# Designing an antibody against LYR motif-containing protein 9

The surface this antibody covers on LYR motif-containing protein 9 has three parts: a helical face bearing histidine and arginines, a hydrophobic patch, and an acidic loop. The binder is an Fv, made of a heavy (VH) and a light (VL) variable domain.

Target: MAPLPGAELVQRPLQLYRYLLCCCRQLPTQGIQEHYKHAVRQSFRVHADEDNPERIQQIIKRAIEDADWVMNKYRKQH

Starting design: VH: EVQLVESGGGLVQPGGSLRLSCAASGFSRRISSMHWVRQAPGKGLEWVAYISTSLGMIYYADSVKGRFTISADTSKNTAYLQMNSLRAEDTAVYYCARERRKGEDGDGGLYYWGQGTLVTVSS VL: DIQMTQSPSSLSASVGDRVTITCRASQSIYDDLAWYQQKPGKAPKLLIYSATNLQSGVPSRFSGSRSGTDFTLTISSLQPEDFATYYCQQYEDFPWTFGQGTKVEIK

Backbone model:
Amino acid sequence: MAPLPGAELVQRPLQLYRYLLCCCRQLPTQGIQEHYKHAVRQSFRVHADEDNPERIQQIIKRAIEDADWVMNKYRKQH
Amino acid sequence: EVQLVESGGGLVQPGGSLRLSCAASGFSRRISSMHWVRQAPGKGLEWVAYISTSLGMIYYADSVKGRFTISADTSKNTAYLQMNSLRAEDTAVYYCARERRKGEDGDGGLYYWGQGTLVTVSS
Amino acid sequence: DIQMTQSPSSLSASVGDRVTITCRASQSIYDDLAWYQQKPGKAPKLLIYSATNLQSGVPSRFSGSRSGTDFTLTISSLQPEDFATYYCQQYEDFPWTFGQGTKVEIK
Repeated sequence: MAPLPGAELVQRPLQLYRYLLCCCRQLPTQGIQEHYKHAVRQSFRVHADEDNPERIQQIIKRAIEDADWVMNKYRKQH
Repeated sequence: EVQLVESGGGLVQPGGSLRLSCAASGFSRRISSMHWVRQAPGKGLEWVAYISTSLGMIYYADSVKGRFTISADTSKNTAYLQMNSLRAEDTAVYYCARERRKGEDGDGGLYYWGQGTLVTVSS
Repeated sequence: DIQMTQSPSSLSASVGDRVTITCRASQSIYDDLAWYQQKPGKAPKLLIYSATNLQSGVPSRFSGSRSGTDFTLTISSLQPEDFATYYCQQYEDFPWTFGQGTKVEIK
């Protein structure tokens, strides 16, 4: 299913950060969790100076979609 | 020319306050993020604080939490470090510093540095 | 917090020597490590980013490498202008942290 409830409520970058870290904690192993936490940190560092509101919303939408994809990938591992 | 310039250092008594400024110029876009790094005389580098107003993220080193406040005014291309309850161990040269932004890869590490401003905390 | 253990604290070397400085991270930082050079009275200068990438304008005698959580800065043939203090720094997670530095001195 969706990674976590409340994905539709994510509007700002800090809310996205918290949401994505919660998604990471649901992943099946500590190694996989740390891999994706690293990806989240790197992505936020890359966008630290983005100030275009429309671009920020596009980035948030894409990040939520990518999180959904990752969470579905590992759902098979029950 | 790309430049970071710190100001506001000086001599202050323990328990006092200072506000440091870091003015940025020559960057192709307004800055929303900044780091502060300090170096006590004869000692190594210590990371102090980070802000990104775009991300709404602020972090501090444990040694300064609760006493220092980082802020930024993107319209003025300036970052600030408000230092309260100063102690002798806060004596240092304070640098503002910034990562290089060059496309998706992002340049890790601190490429841009100011000249530093000296803060001396002494009775 | 991620600790960066840098060694040695200082070394003496002659012009032409091969110099190796190491840093160890207390946990995985991937390739999120930078190396800096600092001369007295000056701001640090970025030499290496992403553990192995030479910053533009830095001489090719400088190189960086990684093995797990162990990182190495190598100067293949030390030059007079390379006598300085060198720092490693991780930028994987906050708080960002520096190694304690390595002072490279004339023998």

Numbering runs sequentially along each chain, without an antibody numbering scheme. Binder residues carry VH or VL, and all others belong to the target. Every structure and binding change here is a model's prediction, not a measurement.

At the start, VL meets His38 and Arg41, both chains meet Arg45, and VH covers Phe44 and surrounds Asp49. Each design is built on the best so far, the incumbent, and compared with it.

## VL Y30F/Y91W

VL Tyr30 in CDR-L1 rests on His38 and hydrogen-bonds to the Glu34 backbone. VL Tyr91 in CDR-L3 lies against Arg45 and bonds to it through its own backbone. What happens when they become phenylalanine and tryptophan?

Predicted binding is improved, and this design becomes the incumbent. VL Phe30 keeps His38, while VL Trp91 covers Gln42 and Arg45. Broader packing may outweigh the loss of both hydrogen bonds and of a salt bridge from VL Asp32 to Arg45, though neither substitution is tested alone.

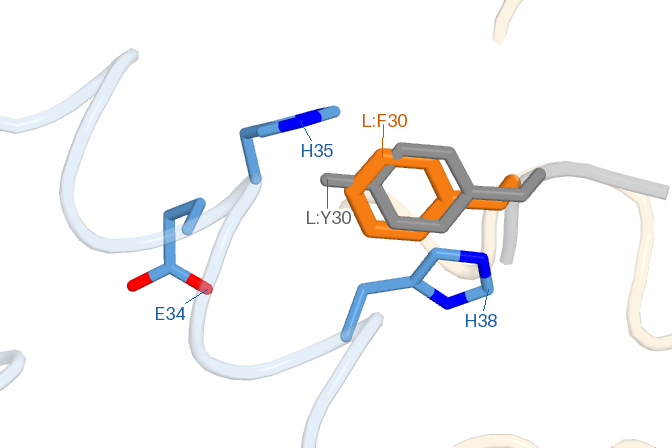
VL Y30F near Glu34 and His38, with the old side chain gray, the new one orange and target residues blue. The close-ups each come from a single predicted structure, whose polar contacts are dashed; the text goes by what most predictions agree on, which may be fewer bonds.

## VH R29K/L55I and VL E92W

VH Arg29 grazes Asp49, and VH Leu55 in CDR-H2 sits on Pro13, Phe44 and Ala48. VL Glu92 hydrogen-bonds to His38 and pairs with Arg41. How do two conservative substitutions and a new tryptophan fare?

Computed binding goes down sharply, and the model cannot place the antibody reliably. Losing the acid beside Arg41 is a plausible cause, but the three effects cannot be separated.

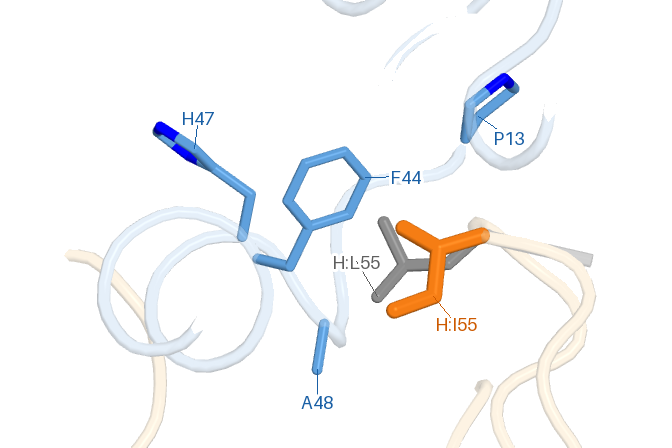
VH L55I beside Pro13, Phe44 and Ala48.

## VH S32F/L55W/G56V

The backbone of VH Ser32 in CDR-H1 bonds to Asp49, VH Leu55 occupies the hydrophobic patch, and VH Gly56 just reaches Leu14. What does more bulk at all three do?

Predicted binding is greatly reduced. VH Phe32 lies against Asp49 and Asp51, and VH Trp55 adds His47, but VH Ser33 and VH Ser52 stop packing against Ala48. The larger side chains may prop the smaller ones away from the target.

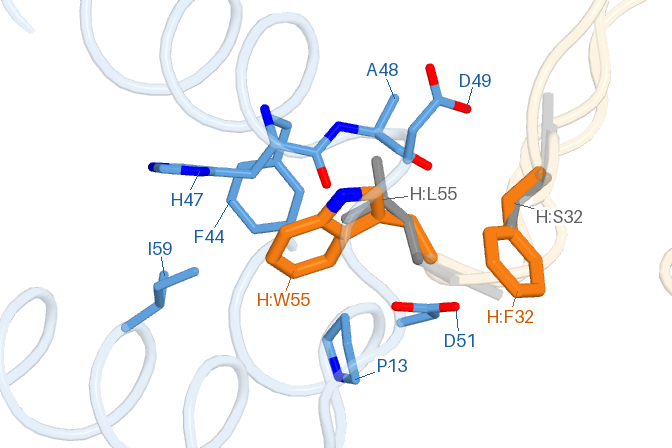
VH S32F/L55W with Phe44, His47, Asp49 and Asp51.

## VH L55T

VH Leu55 touches Pro13, Phe44 and Ala48. What if a smaller, partly polar threonine takes its place?

Computed binding goes up, and the substitution is carried forward. VH Thr55 keeps only Phe44, which VH Met57 now contacts too. A compact residue may let CDR-H2 settle more comfortably, even though it touches less itself.

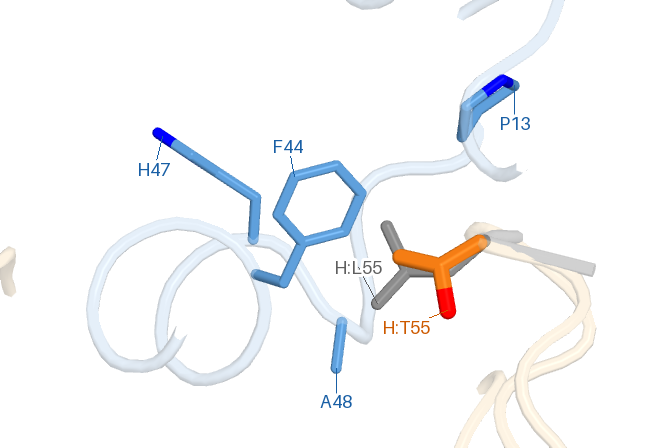
VH L55T beside Pro13, Phe44 and Ala48.

## VH S32P/D107Y

VH Ser32 makes its backbone hydrogen bond to Asp49, and in the incumbent VH Asp107 of CDR-H3 pairs with Arg45. Where do proline and tyrosine lead?

They lead to a large drop in predicted binding. VH Pro32 still touches Asp49 but has no amide hydrogen to donate. VH Tyr107 only skims Gln42, Arg45 and Val46, and VH Arg101 loses its bond to the Arg45 backbone. These polar losses probably add up.

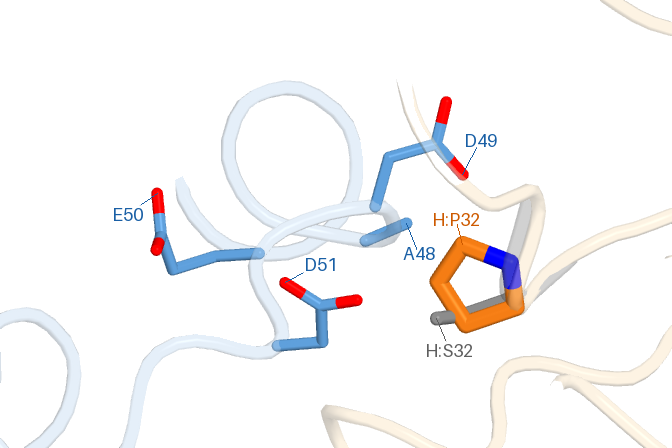
VH S32P at the loop from Ala48 to Asp51.

## VH S32E and VL F30L

VH Ser32 lies against Asp49, and VL Phe30 against His38. How does the interface respond to an acid at the first and leucine at the second?

Computed binding falls steeply, with no dependable arrangement of the complex. Glutamate may be repelled by the acidic loop, and leucine may cover the histidine less well than a flat ring does.

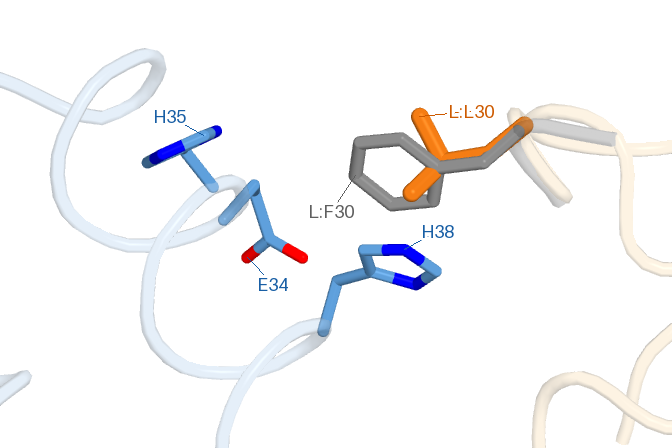
VL F30L near Glu34, His35 and His38, laid onto the incumbent's pose.

## VH R30K/D107K

VH Arg30 brushes Asp49 and Asp51, while VH Asp107 forms a salt bridge with Arg45. What follows when both become lysine?

Predicted binding is reduced. VH Lys30 stays marginal, and VH Lys107 hardly reaches Arg45. The charge reversal seems the likelier cause, since it removes the salt bridge.

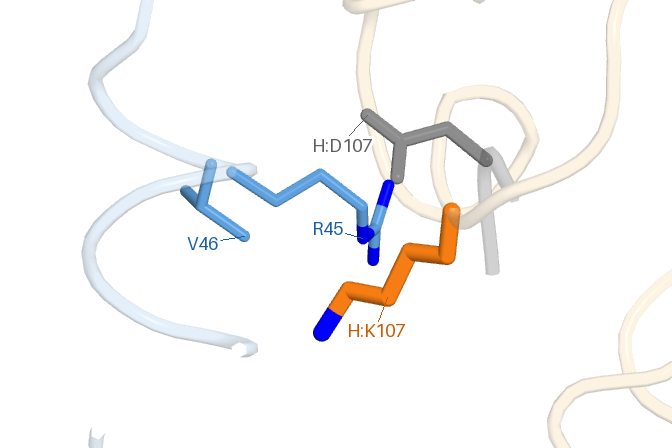
VH D107K near Arg45 and Val46.

## VH T55L/M57F/E99L

VH Thr55 touches Phe44, VH Met57 touches Tyr17 and Phe44, and VH Glu99 in CDR-H3 pairs with Arg45. What comes of a more hydrophobic set?

Computed binding goes down a long way. VH Leu55 and VH Phe57 both reach Leu14, but VH Leu99 finds no lasting partner, and VH Arg101 loses its links to Arg45 and Asp49. The extra packing apparently cannot replace that polar network, and the design also undoes the helpful threonine.

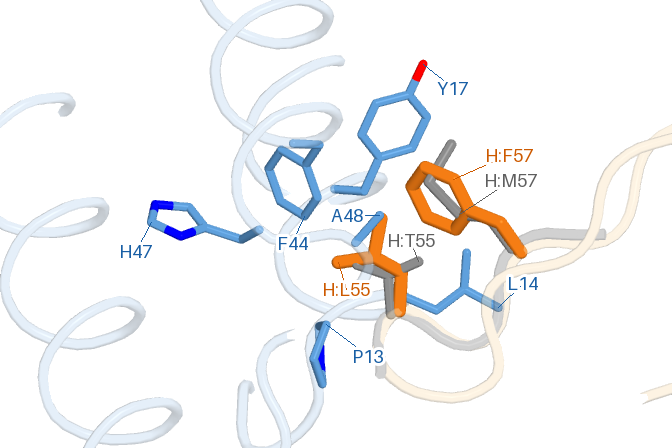
VH T55L/M57F with Leu14, Tyr17, Phe44 and Ala48.

## VH S33D

VH Ser33 nestles against Ala48 and hydrogen-bonds to Asp49 through both backbone and side chain. What does aspartate do here?

This one substitution greatly reduces predicted binding and leaves the antibody's placement uncertain. The likely reason is that a hydroxyl able to donate a hydrogen bond to Asp49 becomes a carboxylate that repels it.

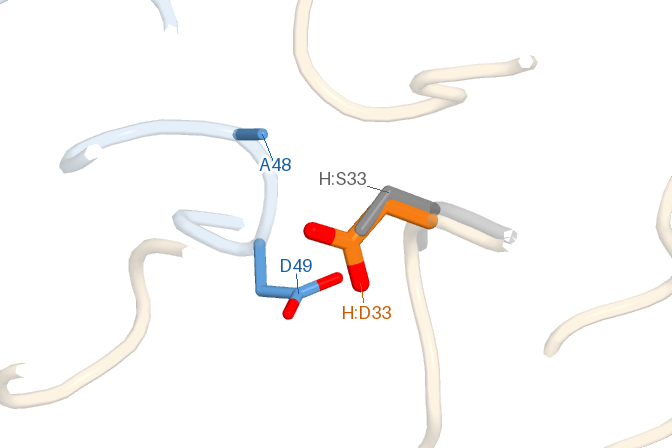
VH S33D beside Ala48 and Asp49, laid onto the incumbent's pose.

## VH Y50W/G108V and VL D32E

VH Tyr50 scarcely meets Ala48, VH Gly108 lies at the edge of Arg45, and VL Asp32 hydrogen-bonds to His38 and Gln42. What if each grows?

Predicted binding is much reduced. VH Trp50 reaches Ala48 and VL Glu32 pairs with Arg45, but VH Glu99 loses its own hold on that arginine. VH Val108 gains no firm contact. Crowding around Arg45 may be responsible.

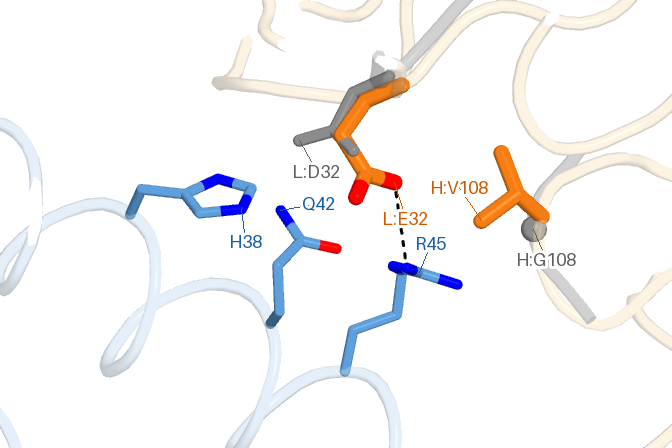
VL D32E and VH G108V with His38, Gln42 and Arg45.

## VH S33Q and VL D93N

VH Ser33 bonds to Asp49, and VL Asp93 in CDR-L3 forms a salt bridge with Arg41. How do neutral amides serve in their place?

Computed binding drops heavily. VL Asn93 still hydrogen-bonds to Arg41, but VH Gln33 keeps only Ala48, and neighboring hydrogen bonds rearrange. Since glutamine is uncharged, this suggests that size matters as well as charge at VH position 33.

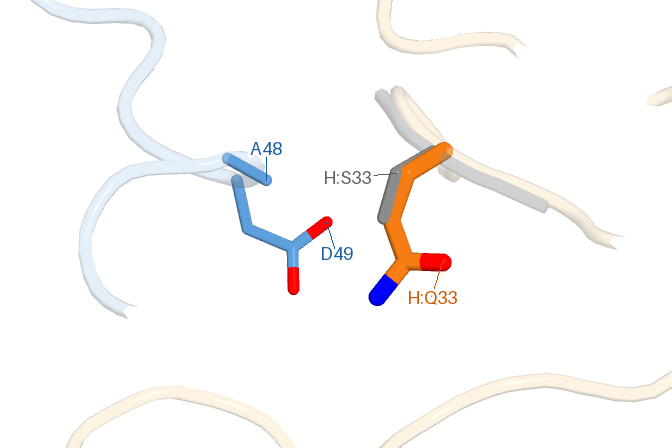
VH S33Q beside Ala48 and Asp49.

## VH T55F and VL D93G

VH Thr55 rests on Phe44, and VL Asp93 lies along Arg41 and pairs with it. What is the effect of adding a ring at one site and removing the side chain at the other?

Predicted binding is far lower, and no trustworthy complex emerges. Phenylalanine may crowd CDR-H2, while glycine would offer Arg41 little to lean on.

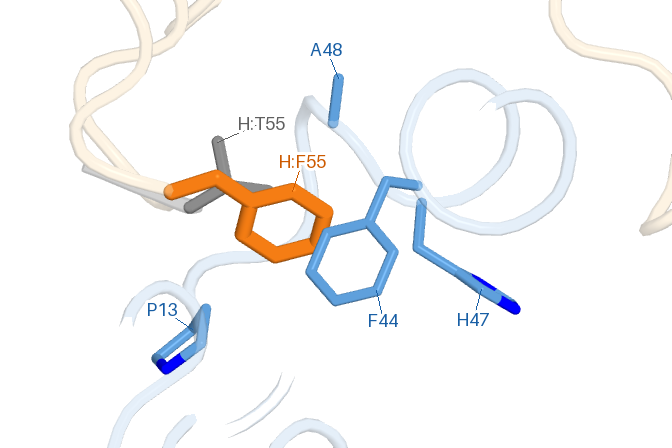
VH T55F with Pro13, Phe44, His47 and Ala48.

## VH G108W

VH Gly108 in CDR-H3 makes only glancing contact with Arg45. What happens with tryptophan there?

Computed binding goes down sharply, and the model settles on no clear placement. The earlier valine also belongs to a much poorer design, so this position may lack room or need the backbone freedom of glycine.

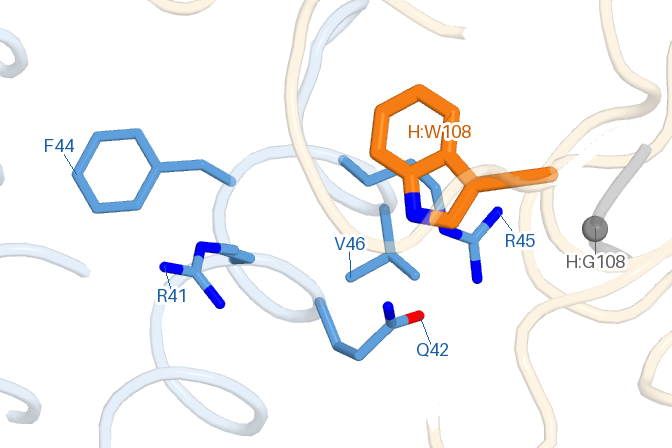
VH G108W near Gln42, Arg45 and Val46, laid onto the incumbent's pose.

## VH S32L and VL W91Q/D93Y

VH Ser32 holds Asp49, VL Trp91 covers Gln42 and Arg45, and VL Asp93 pairs with Arg41. How do leucine, glutamine and tyrosine compare?

Predicted binding is improved, making this the incumbent. VH Leu32 keeps the backbone bond to Asp49 and extends to Asp51. VL Gln91 hydrogen-bonds to Arg45 through backbone and side chain, and VL Asp32 regains its salt bridge there. VL Tyr93 lies along Arg41 and hydrogen-bonds to it. Better polar pairing around Arg45 may explain the gain, but the credit belongs to the set.

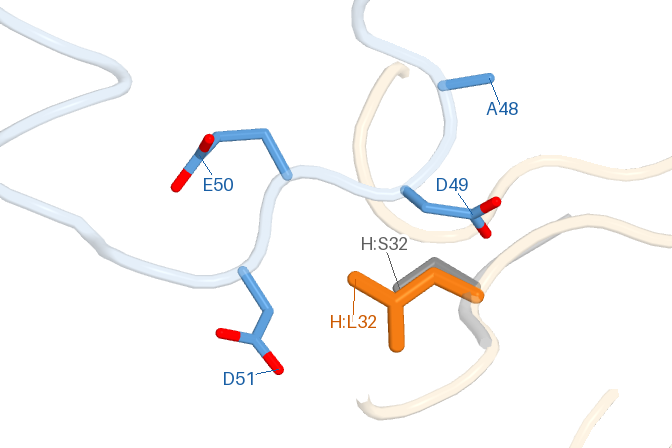
VH S32L at the loop from Ala48 to Asp51.

## VH T55L/R101G

VH Thr55 touches Phe44, while VH Arg101 bonds to the Arg45 backbone and pairs with Asp49. What do leucine and glycine bring?

Computed binding goes down. VH Leu55 adds contact with Ala48, but VH Gly101 has no stable contact with the target. Both substitutions may contribute, as leucine already trails threonine when compared directly.

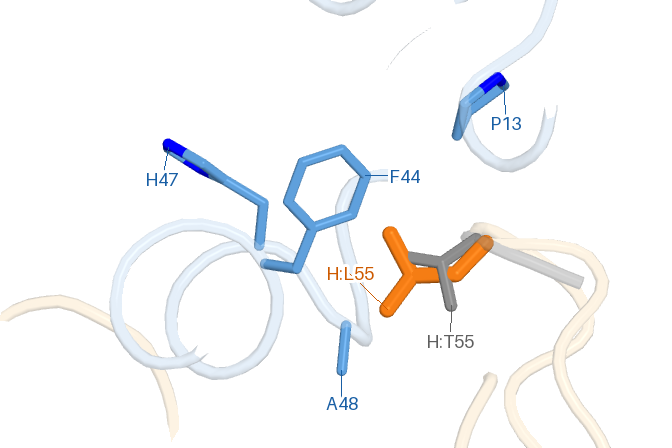
VH T55L beside Pro13, Phe44 and Ala48.

## VH L32E/S33T/R101V

VH Leu32, VH Ser33 and VH Arg101 all converge on Asp49. What results from glutamate, threonine and valine in their places?

Predicted binding is reduced severely, and the complex is too uncertain for contacts to be read. Adding an acid while removing a base probably works against the acidic loop. The threonine's own effect is unknown.

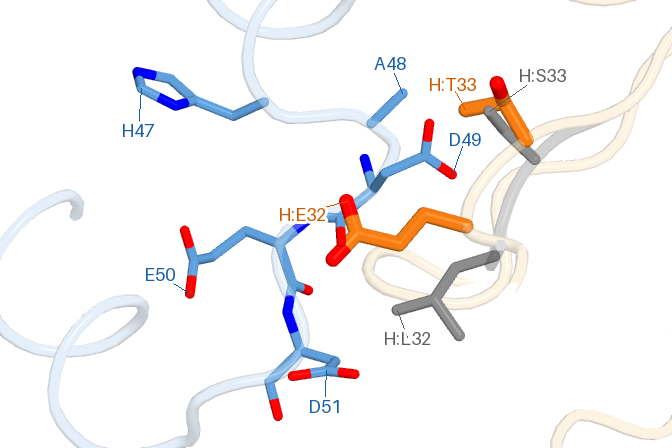
VH L32E/S33T near Ala48, Asp49 and Asp51, laid onto the incumbent's pose.

## What this target wants from a binder

The best design carries VH S32L/L55T and VL Y30F/Y91Q/D93Y. Its interface is modelled with confidence, and its predicted binding is greatly improved over the start.

Final design: VH: EVQLVESGGGLVQPGGSLRLSCAASGFSRRILSMHWVRQAPGKGLEWVAYISTSTGMIYYADSVKGRFTISADTSKNTAYLQMNSLRAEDTAVYYCARERRKGEDGDGGLYYWGQGTLVTVSS VL: DIQMTQSPSSLSASVGDRVTITCRASQSIFDDLAWYQQKPGKAPKLLIYSATNLQSGVPSRFSGSRSGTDFTLTISSLQPEDFATYYCQQQEYFPWTFGQGTKVEIK

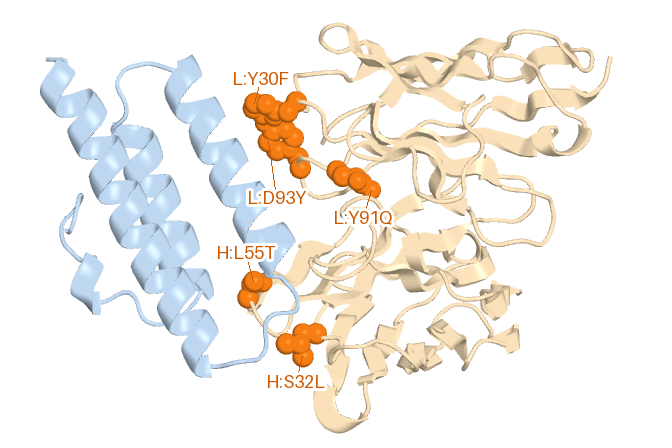
The whole final complex, with the target pale blue, the binder pale orange and side chains that differ from the start as orange spheres.

At the acidic loop, the predictions favor hydrogen-bond donors and positive charge around Asp49: a small serine at VH 33, a free backbone amide at VH 32, where leucine fits, and VH Arg98 and VH Arg101.

On the helical face, they favor acidic and polar partners. VH Glu99, VL Asp32 and VL Gln91 surround Arg45, with VL Trp96 packed alongside. VL Glu92 and VL Tyr93 hold Arg41, and the ring of VL Phe30 covers His38. At Phe44, they favor compact VH Thr55 beside flexible VH Met57.

The clearest things to avoid, each tested alone, are aspartate at VH 33 and tryptophan at VH 108. Combined substitutions also argue against glutamate or proline at VH 32, large rings at VH 55, and removing the charges of VH Glu99, VH Arg101, VH Asp107 or VL Glu92. Across this surface, the predictions favor added packing only where the polar network around Arg45 and Asp49 stays largely intact.